Designing a minibinder for yeast Mdy2

The target is the ubiquitin-like protein Mdy2 from Saccharomyces cerevisiae.

Target sequence: MAHHHHHHVDDDDKMDNAAVHLTLKKIQAPKFSIEHDFSPSDTILQIKQHLISEEKASHISEIKLLLKGKVLHDNLFLSDLKVTPANSTITVMIKPNP

Starting binder sequence: PSEFEGLSEDEQSRLIDKYMEEAERGGPTDRLRELIRVAKRSPELREKLRAYRGYARESWPPEAARRLREIFREVGFPED

Modelled complex:
């Protein structure tokens, strides 16, 4: 019993499960810029939860995320974003609750 | 020439935050308008201003948001 399968391997990738690499950039003082890989099946809420785990905010309600000048709502899937390798930056605005 | 042209980007950035807070509360906007006219020349400050425009549309009182949109149009701020 022997089978030998010798082919050069083409990296002919399917992108169904590819990570979504995002830069999360807050341009209000105090500024930060952090990077993280998400799943395409994550939602905007998961980005906000990541920012909390990185101690950048205390509550989901403090965080607004924007792409190309538009607020991204919590239930939006990352696979639905129109990000490109050249433009994967999400703008973070944080306003602490009164 | 504007009083804002002599300021560093960091100084302009801080004033944007300050004047946007005032605008959100219905305060005067004349100085914000002039600051935006100058600051839009900087790529980084343009991104900040775009974020404020989108945020205000969603989160500010309607009158204040409308006034900010008018200001962006008056200064010829690029569309999305």

All structures and outcomes here are model predictions, and none has been checked by experiment.

The first candidate makes two edits in the binder's helix 1, D17→Y and E24→D. D17 grazes the target's loop residues Q28 and A29, and E24 forms a salt bridge with the target's K95. Where both edits are made, predicted affinity falls sharply. No reliable bound arrangement emerges. Tyrosine may crowd the loop, or the shorter aspartate may fall short of K95, but the effects cannot be separated. The starting design remains the template, the best design so far and the basis for further edits.

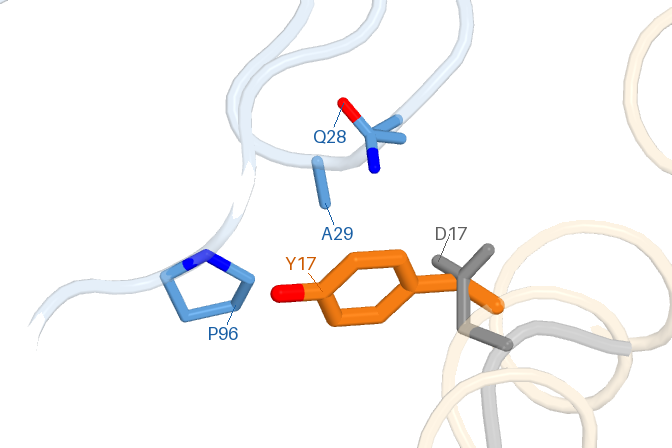
D17→Y beside the target's Q28, A29 and P96, with the old side chain gray, the new one orange and target residues blue. Each close-up shows one of several predicted models, with close polar atoms joined by dashes; the text counts only contacts that most of the models share.

K48→L and A51→R come together in helix 3. K48 lies against the target's I27 and hydrogen-bonds to its backbone, while A51 touches the target's M93. Should these edits be adopted, the target is expected to be held far more weakly. The model cannot place this binder with confidence. Leucine cannot make the lysine's hydrogen bond and arginine needs much more room than alanine, so either could be responsible. Both are dropped.

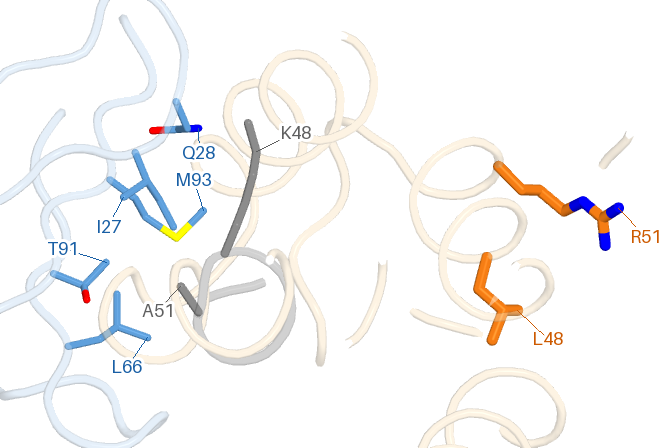
K48→L and A51→R overlaid on the template's pose, with the target's I27, Q28, L66, T91 and M93.

D17→M changes only the aspartate that brushes the target's Q28 and A29. The edit probably leaves the binder binding much less tightly, and it is discarded. With no dependable complex to inspect, one can only infer that this loop prefers a short acid to a longer, nonpolar chain.

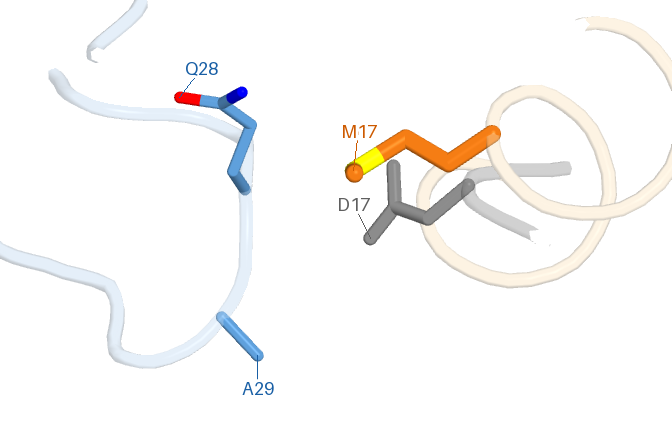
D17→M beside the target's Q28 and A29.

K48→Y replaces the lysine that touches and hydrogen-bonds to the target's I27. Where this edit is made, computed affinity slips. The tyrosine rests against I27, Q28 and M93 and hydrogen-bonds to Q28, and the binder's A51 reaches the target's T91. The bond to the I27 backbone is gone, however, and the added contact apparently does not compensate. The template keeps K48.

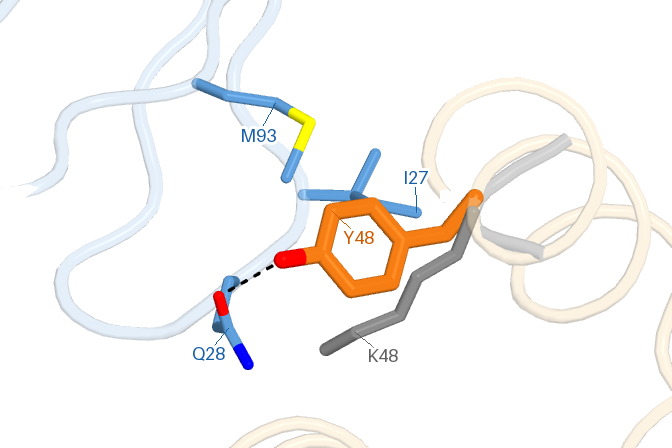
K48→Y with the target's I27, Q28 and M93.

A51→N puts a small polar side chain where alanine touches the target's M93. Should it be adopted, the model expects the target to be held more tightly. N51 hydrogen-bonds to the backbone of the target's loop residue G69 and to T91 on a strand, which it also leans against. An amide can both donate and accept hydrogen bonds, which likely suits this polar spot. Elsewhere, the binder's D17 gains a bond to the A29 backbone, its E44 loses a salt bridge with the target's K31, and its K48 sits near that like-charged lysine. This candidate becomes the template.

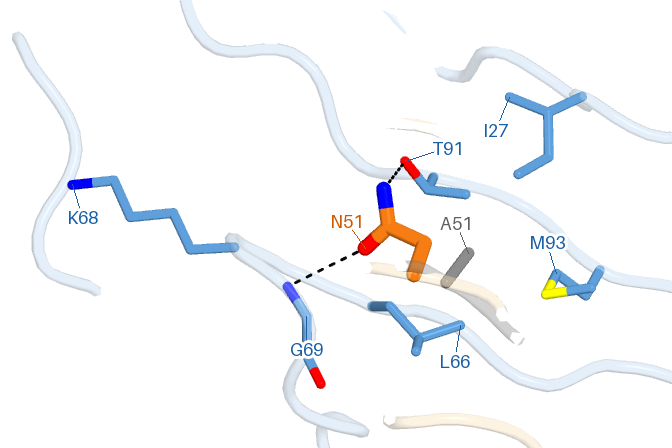
A51→N among the target's I27, L66, K68, G69, T91 and M93.

The next candidate pairs S13→D in helix 1 with P28→S in a binder loop. S13 hydrogen-bonds to the target's K31, while P28 has no lasting contact. Together, the edits probably leave the binder binding more tightly. D13 forms a salt bridge with K31 and touches I27, and S28 stays clear of the target. The binder's E9 and D10 pair with the target's K25 and K31 respectively, and its Y52 meets I27. K48 moves away from K31 and loses its backbone bond. Better charge pairing is a plausible cause, although neither edit is tried alone. Both enter the template.

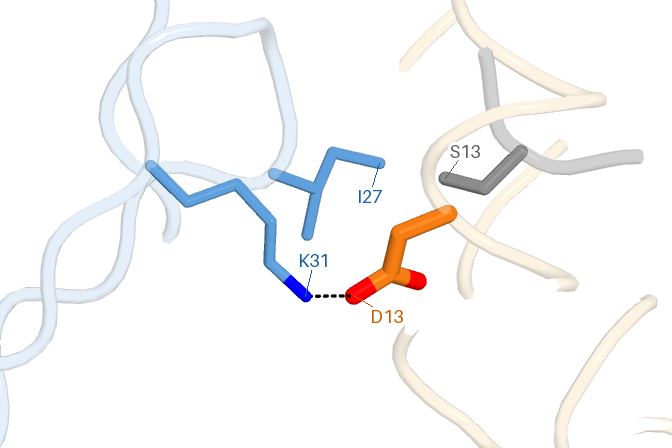
S13→D with the target's I27 and K31.

E47→D and Y55→W both lie in helix 3. E47 skims the target's K68 and G69, and Y55 covers its strand residues K64, L66 and M93. Where the two edits are made, predicted affinity is essentially preserved. D47 makes no steady contact, while W55 keeps the tyrosine's partners and extends to K95. The binder's D13 loses touch with I27, and N51 with L66. Another aromatic ring seems acceptable here, but the pair brings no clear gain and the template stands.

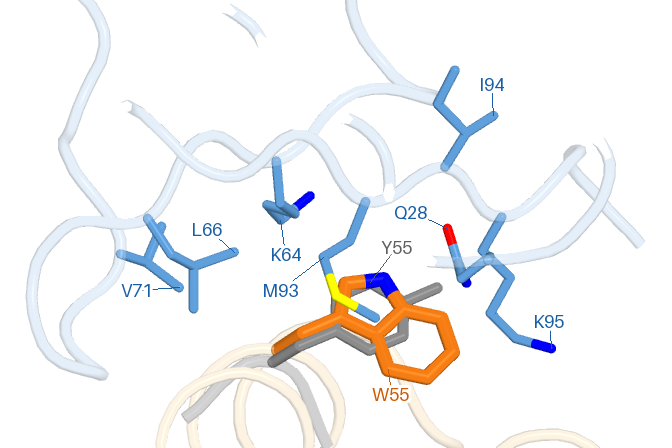
Y55→W with the target's Q28, K64, L66, V71, M93, I94 and K95.

E58→L, in helix 3, replaces a glutamate lying against the target's V71. Should it be adopted, the predicted hold on the target will be far weaker. Leucine still touches V71, but the binder's R50 loses its contact with the target's K68, including a backbone hydrogen bond. Although leucine looks a natural partner for valine, the acid may matter on a surface so rich in lysine. E58 stays.

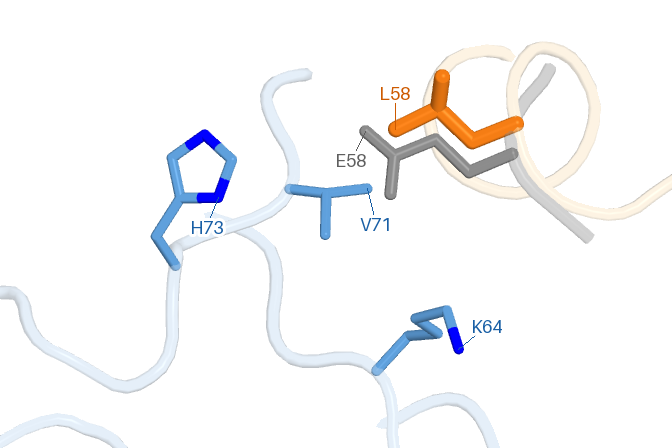
E58→L with the target's K64, V71 and H73.

Y55→R exchanges the ring covering the target's K64, L66 and M93 for a positive side chain. This probably leaves the binder binding far less tightly, and it is rejected. No convincing complex forms in the model. Arginine likely covers the nonpolar patch poorly while bringing like charge toward K64.

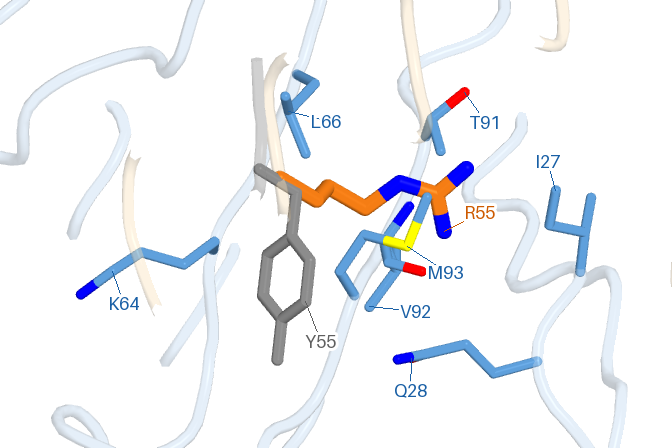
Y55→R overlaid on the template's pose, with the target's I27, Q28, K64, L66, T91, V92 and M93.

D17→N and E58→R alter residues that touch the target's Q28 and V71, respectively. Where both are made, modelled affinity drops steeply, and the binder's placement becomes uncertain. Losing two acids and adding a base could be costly against the target's lysines, though neither edit can be singled out. The template is unchanged.

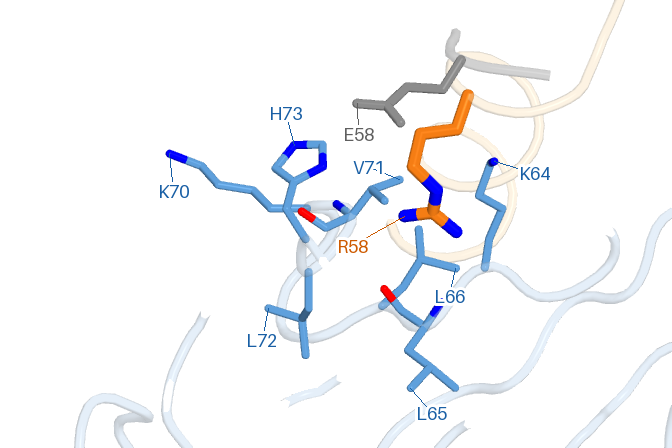
E58→R overlaid on the template's pose, with the target's K64, L65, L66, K70, V71, L72 and H73.

N51→P replaces the asparagine that touches the target's L66 and T91 and hydrogen-bonds to G69 and T91. Should this edit be adopted, the target is predicted to be held much more weakly. The model finds no trustworthy binding position. Proline cannot supply those bonds and may also distort helix 3, so N51 is retained.

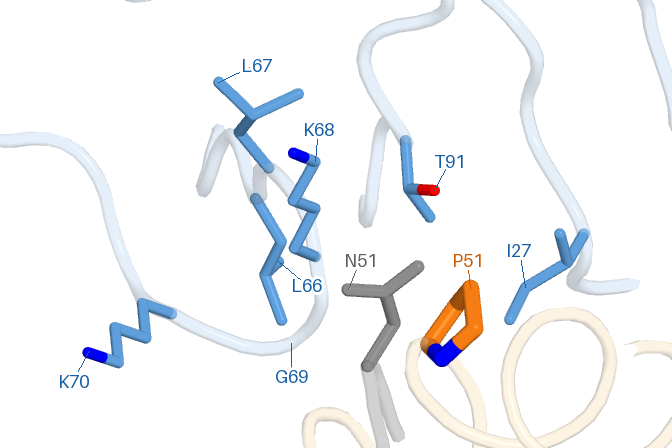
N51→P among the target's I27, L66, L67, K68, G69, K70 and T91.

G54→I adds a side chain where helix 3 passes lightly over the target's L66, G69 and V71. It probably leaves the binder binding much less tightly. Isoleucine meets L66 and G69, but contacts shift elsewhere. The binder's E9 trades K25 for K31, D10 loses its salt bridge, N51 touches I27 in place of D13, and K48 approaches K31. The added bulk seems to push the binder out of its seat, and the edit is set aside.

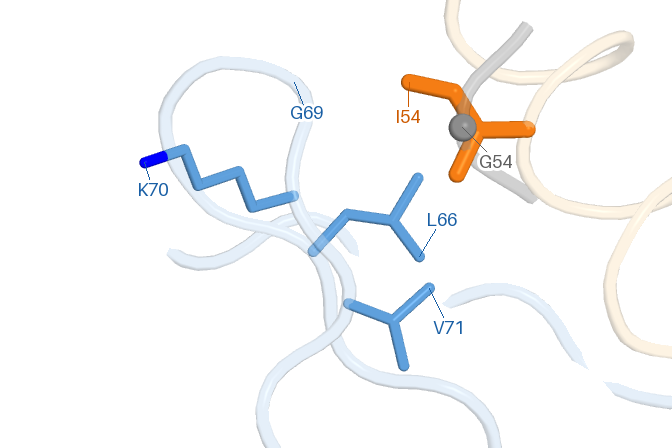
G54→I with the target's L66, G69, K70 and V71.

D17→L places a branched, nonpolar residue where aspartate touches the target's Q28. Where it is made, expected affinity plunges, and no credible complex is obtained. As with methionine, the likely problem is the loss of a small charged group beside this loop. The template keeps D17.

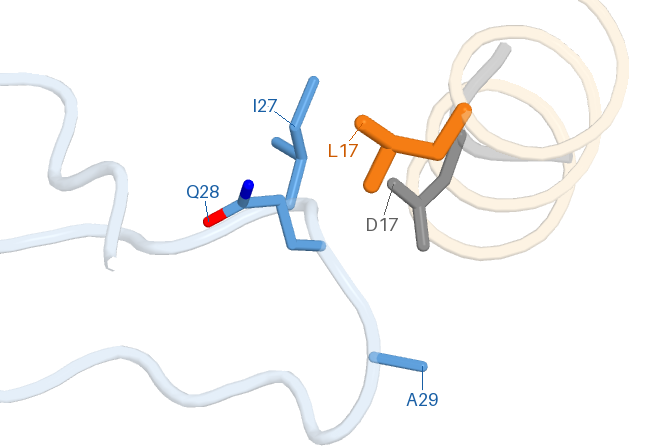
D17→L overlaid on the template's pose, with the target's I27, Q28 and A29.

G54→V puts a smaller branched residue at the glycine that skims the target's L66, G69 and V71. Should it be adopted, the computed hold on the target will be weaker. Valine touches L66, G69 and K70, and the helix 1 contacts rearrange much as they do with isoleucine. The milder penalty fits the idea that space is limited here. G54 stays.

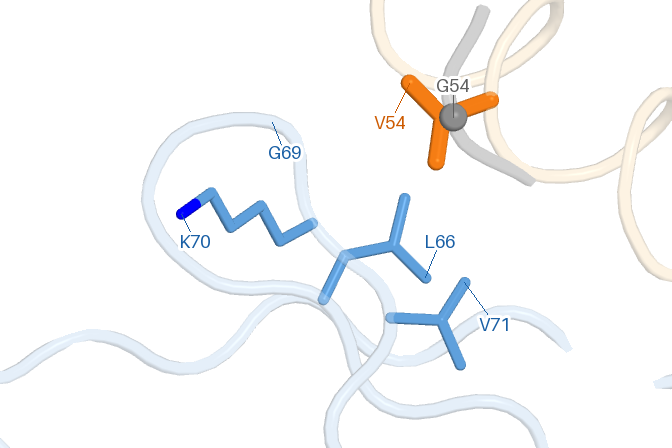
G54→V with the target's L66, G69, K70 and V71.

Y55→K substitutes lysine for the tyrosine over the target's K64, L66 and M93. The edit probably leaves the binder binding far less tightly, and it is not kept. Its bound position is unresolved. Taken with arginine and tryptophan, this suggests that the patch needs a broad ring and tolerates positive charge badly.

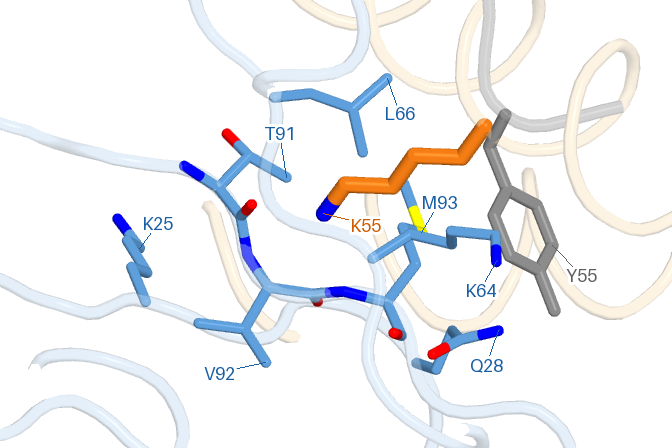
Y55→K overlaid on the template's pose, with the target's K25, Q28, K64, L66, T91, V92 and M93.

E9→L removes the helix 1 glutamate that forms a salt bridge with the target's K25. Where this edit is made, predicted affinity climbs. L9 has no persistent target contact. The binder's K48 regains its bond to the I27 backbone, though it again sits near K31. D10 loses its salt bridge, and D13 keeps its own but no longer nestles against I27 and K31. These contacts do not clearly explain the gain. The candidate becomes the template.

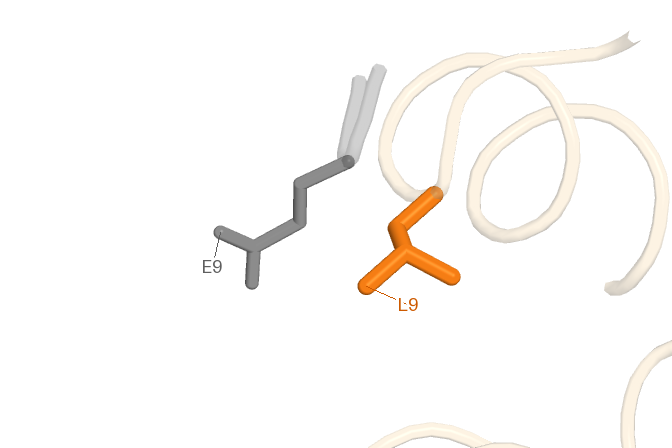
E9→L with the old binder overlaid on the new pose and no target residue near enough to draw.

Y52→F takes the hydroxyl off a helix 3 ring that rests on the target's M93. Should it be adopted, the model expects the target to be held far more weakly. F52 touches I27, Q28 and M93, and the binder's Y55 gains contact with L66, so the contacts do not account for the loss. The hydroxyl may help position the ring or support the binder's fold. Y52 is retained.

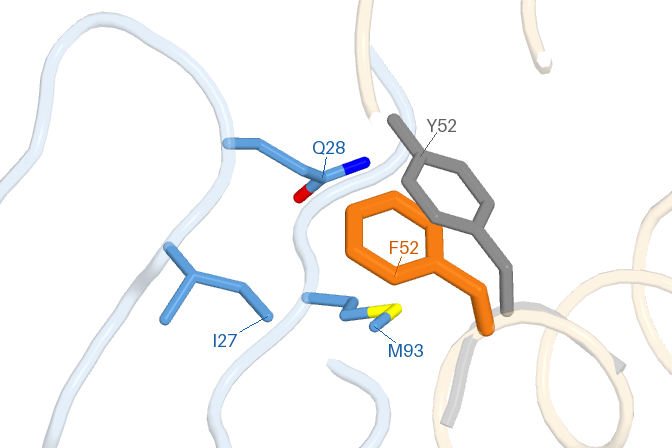
Y52→F with the target's I27, Q28 and M93.

D80→K reverses the charge of the binder's C-terminal residue, which glances off the target's K68 and K70. This probably leaves the binder binding much less tightly. K80 has no stable contact. The binder's D10 regains K31 and Y52 touches I27, but E24 loses its bridge to K95 and K48 leaves I27. Repulsion from the lysine-bearing loop may shift the whole binder. The edit is dropped.

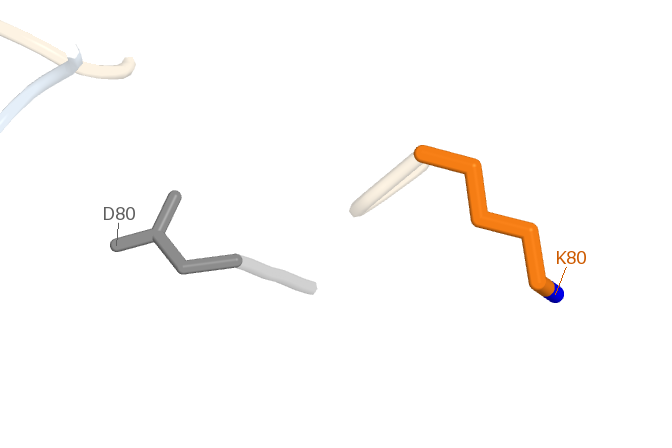
D80→K with the old binder overlaid on the new pose and no target residue near enough to draw.

The best design carries E9→L, S13→D, P28→S and A51→N. It is predicted to bind far better than the starting design, and its interface is modelled with confidence.

Final binder sequence: PSEFEGLSLDEQDRLIDKYMEEAERGGSTDRLRELIRVAKRSPELREKLRNYRGYARESWPPEAARRLREIFREVGFPED

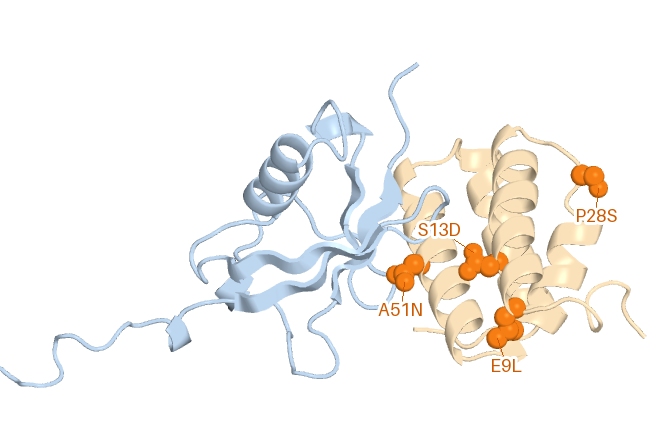
The final complex, with the target pale blue, the binder pale orange and side chains that differ from the start as orange spheres.

The predictions favor a binder whose helix 3 lies across the target's K64, L66, T91 and M93. They favor tyrosine at binder position 52, an aromatic ring at 55, glycine at 54, and asparagine at 51 to bond with the target's G69 and T91. The binder's K48 and R50 bond to the backbone of the target's I27 and K68, and E58 is preferred beside V71. In helix 1, D13 and E24 pair with the target's K31 and K95, and D17 bonds to the A29 backbone. An acid also appears useful at 80, but is dispensable at 9.

The models argue against positive charge at 55 or 80, branched side chains at 54, proline at 51, phenylalanine at 52, tyrosine at 48, and nonpolar replacements at 17 or 58. On this target, added contact alone is a poor guide to predicted affinity.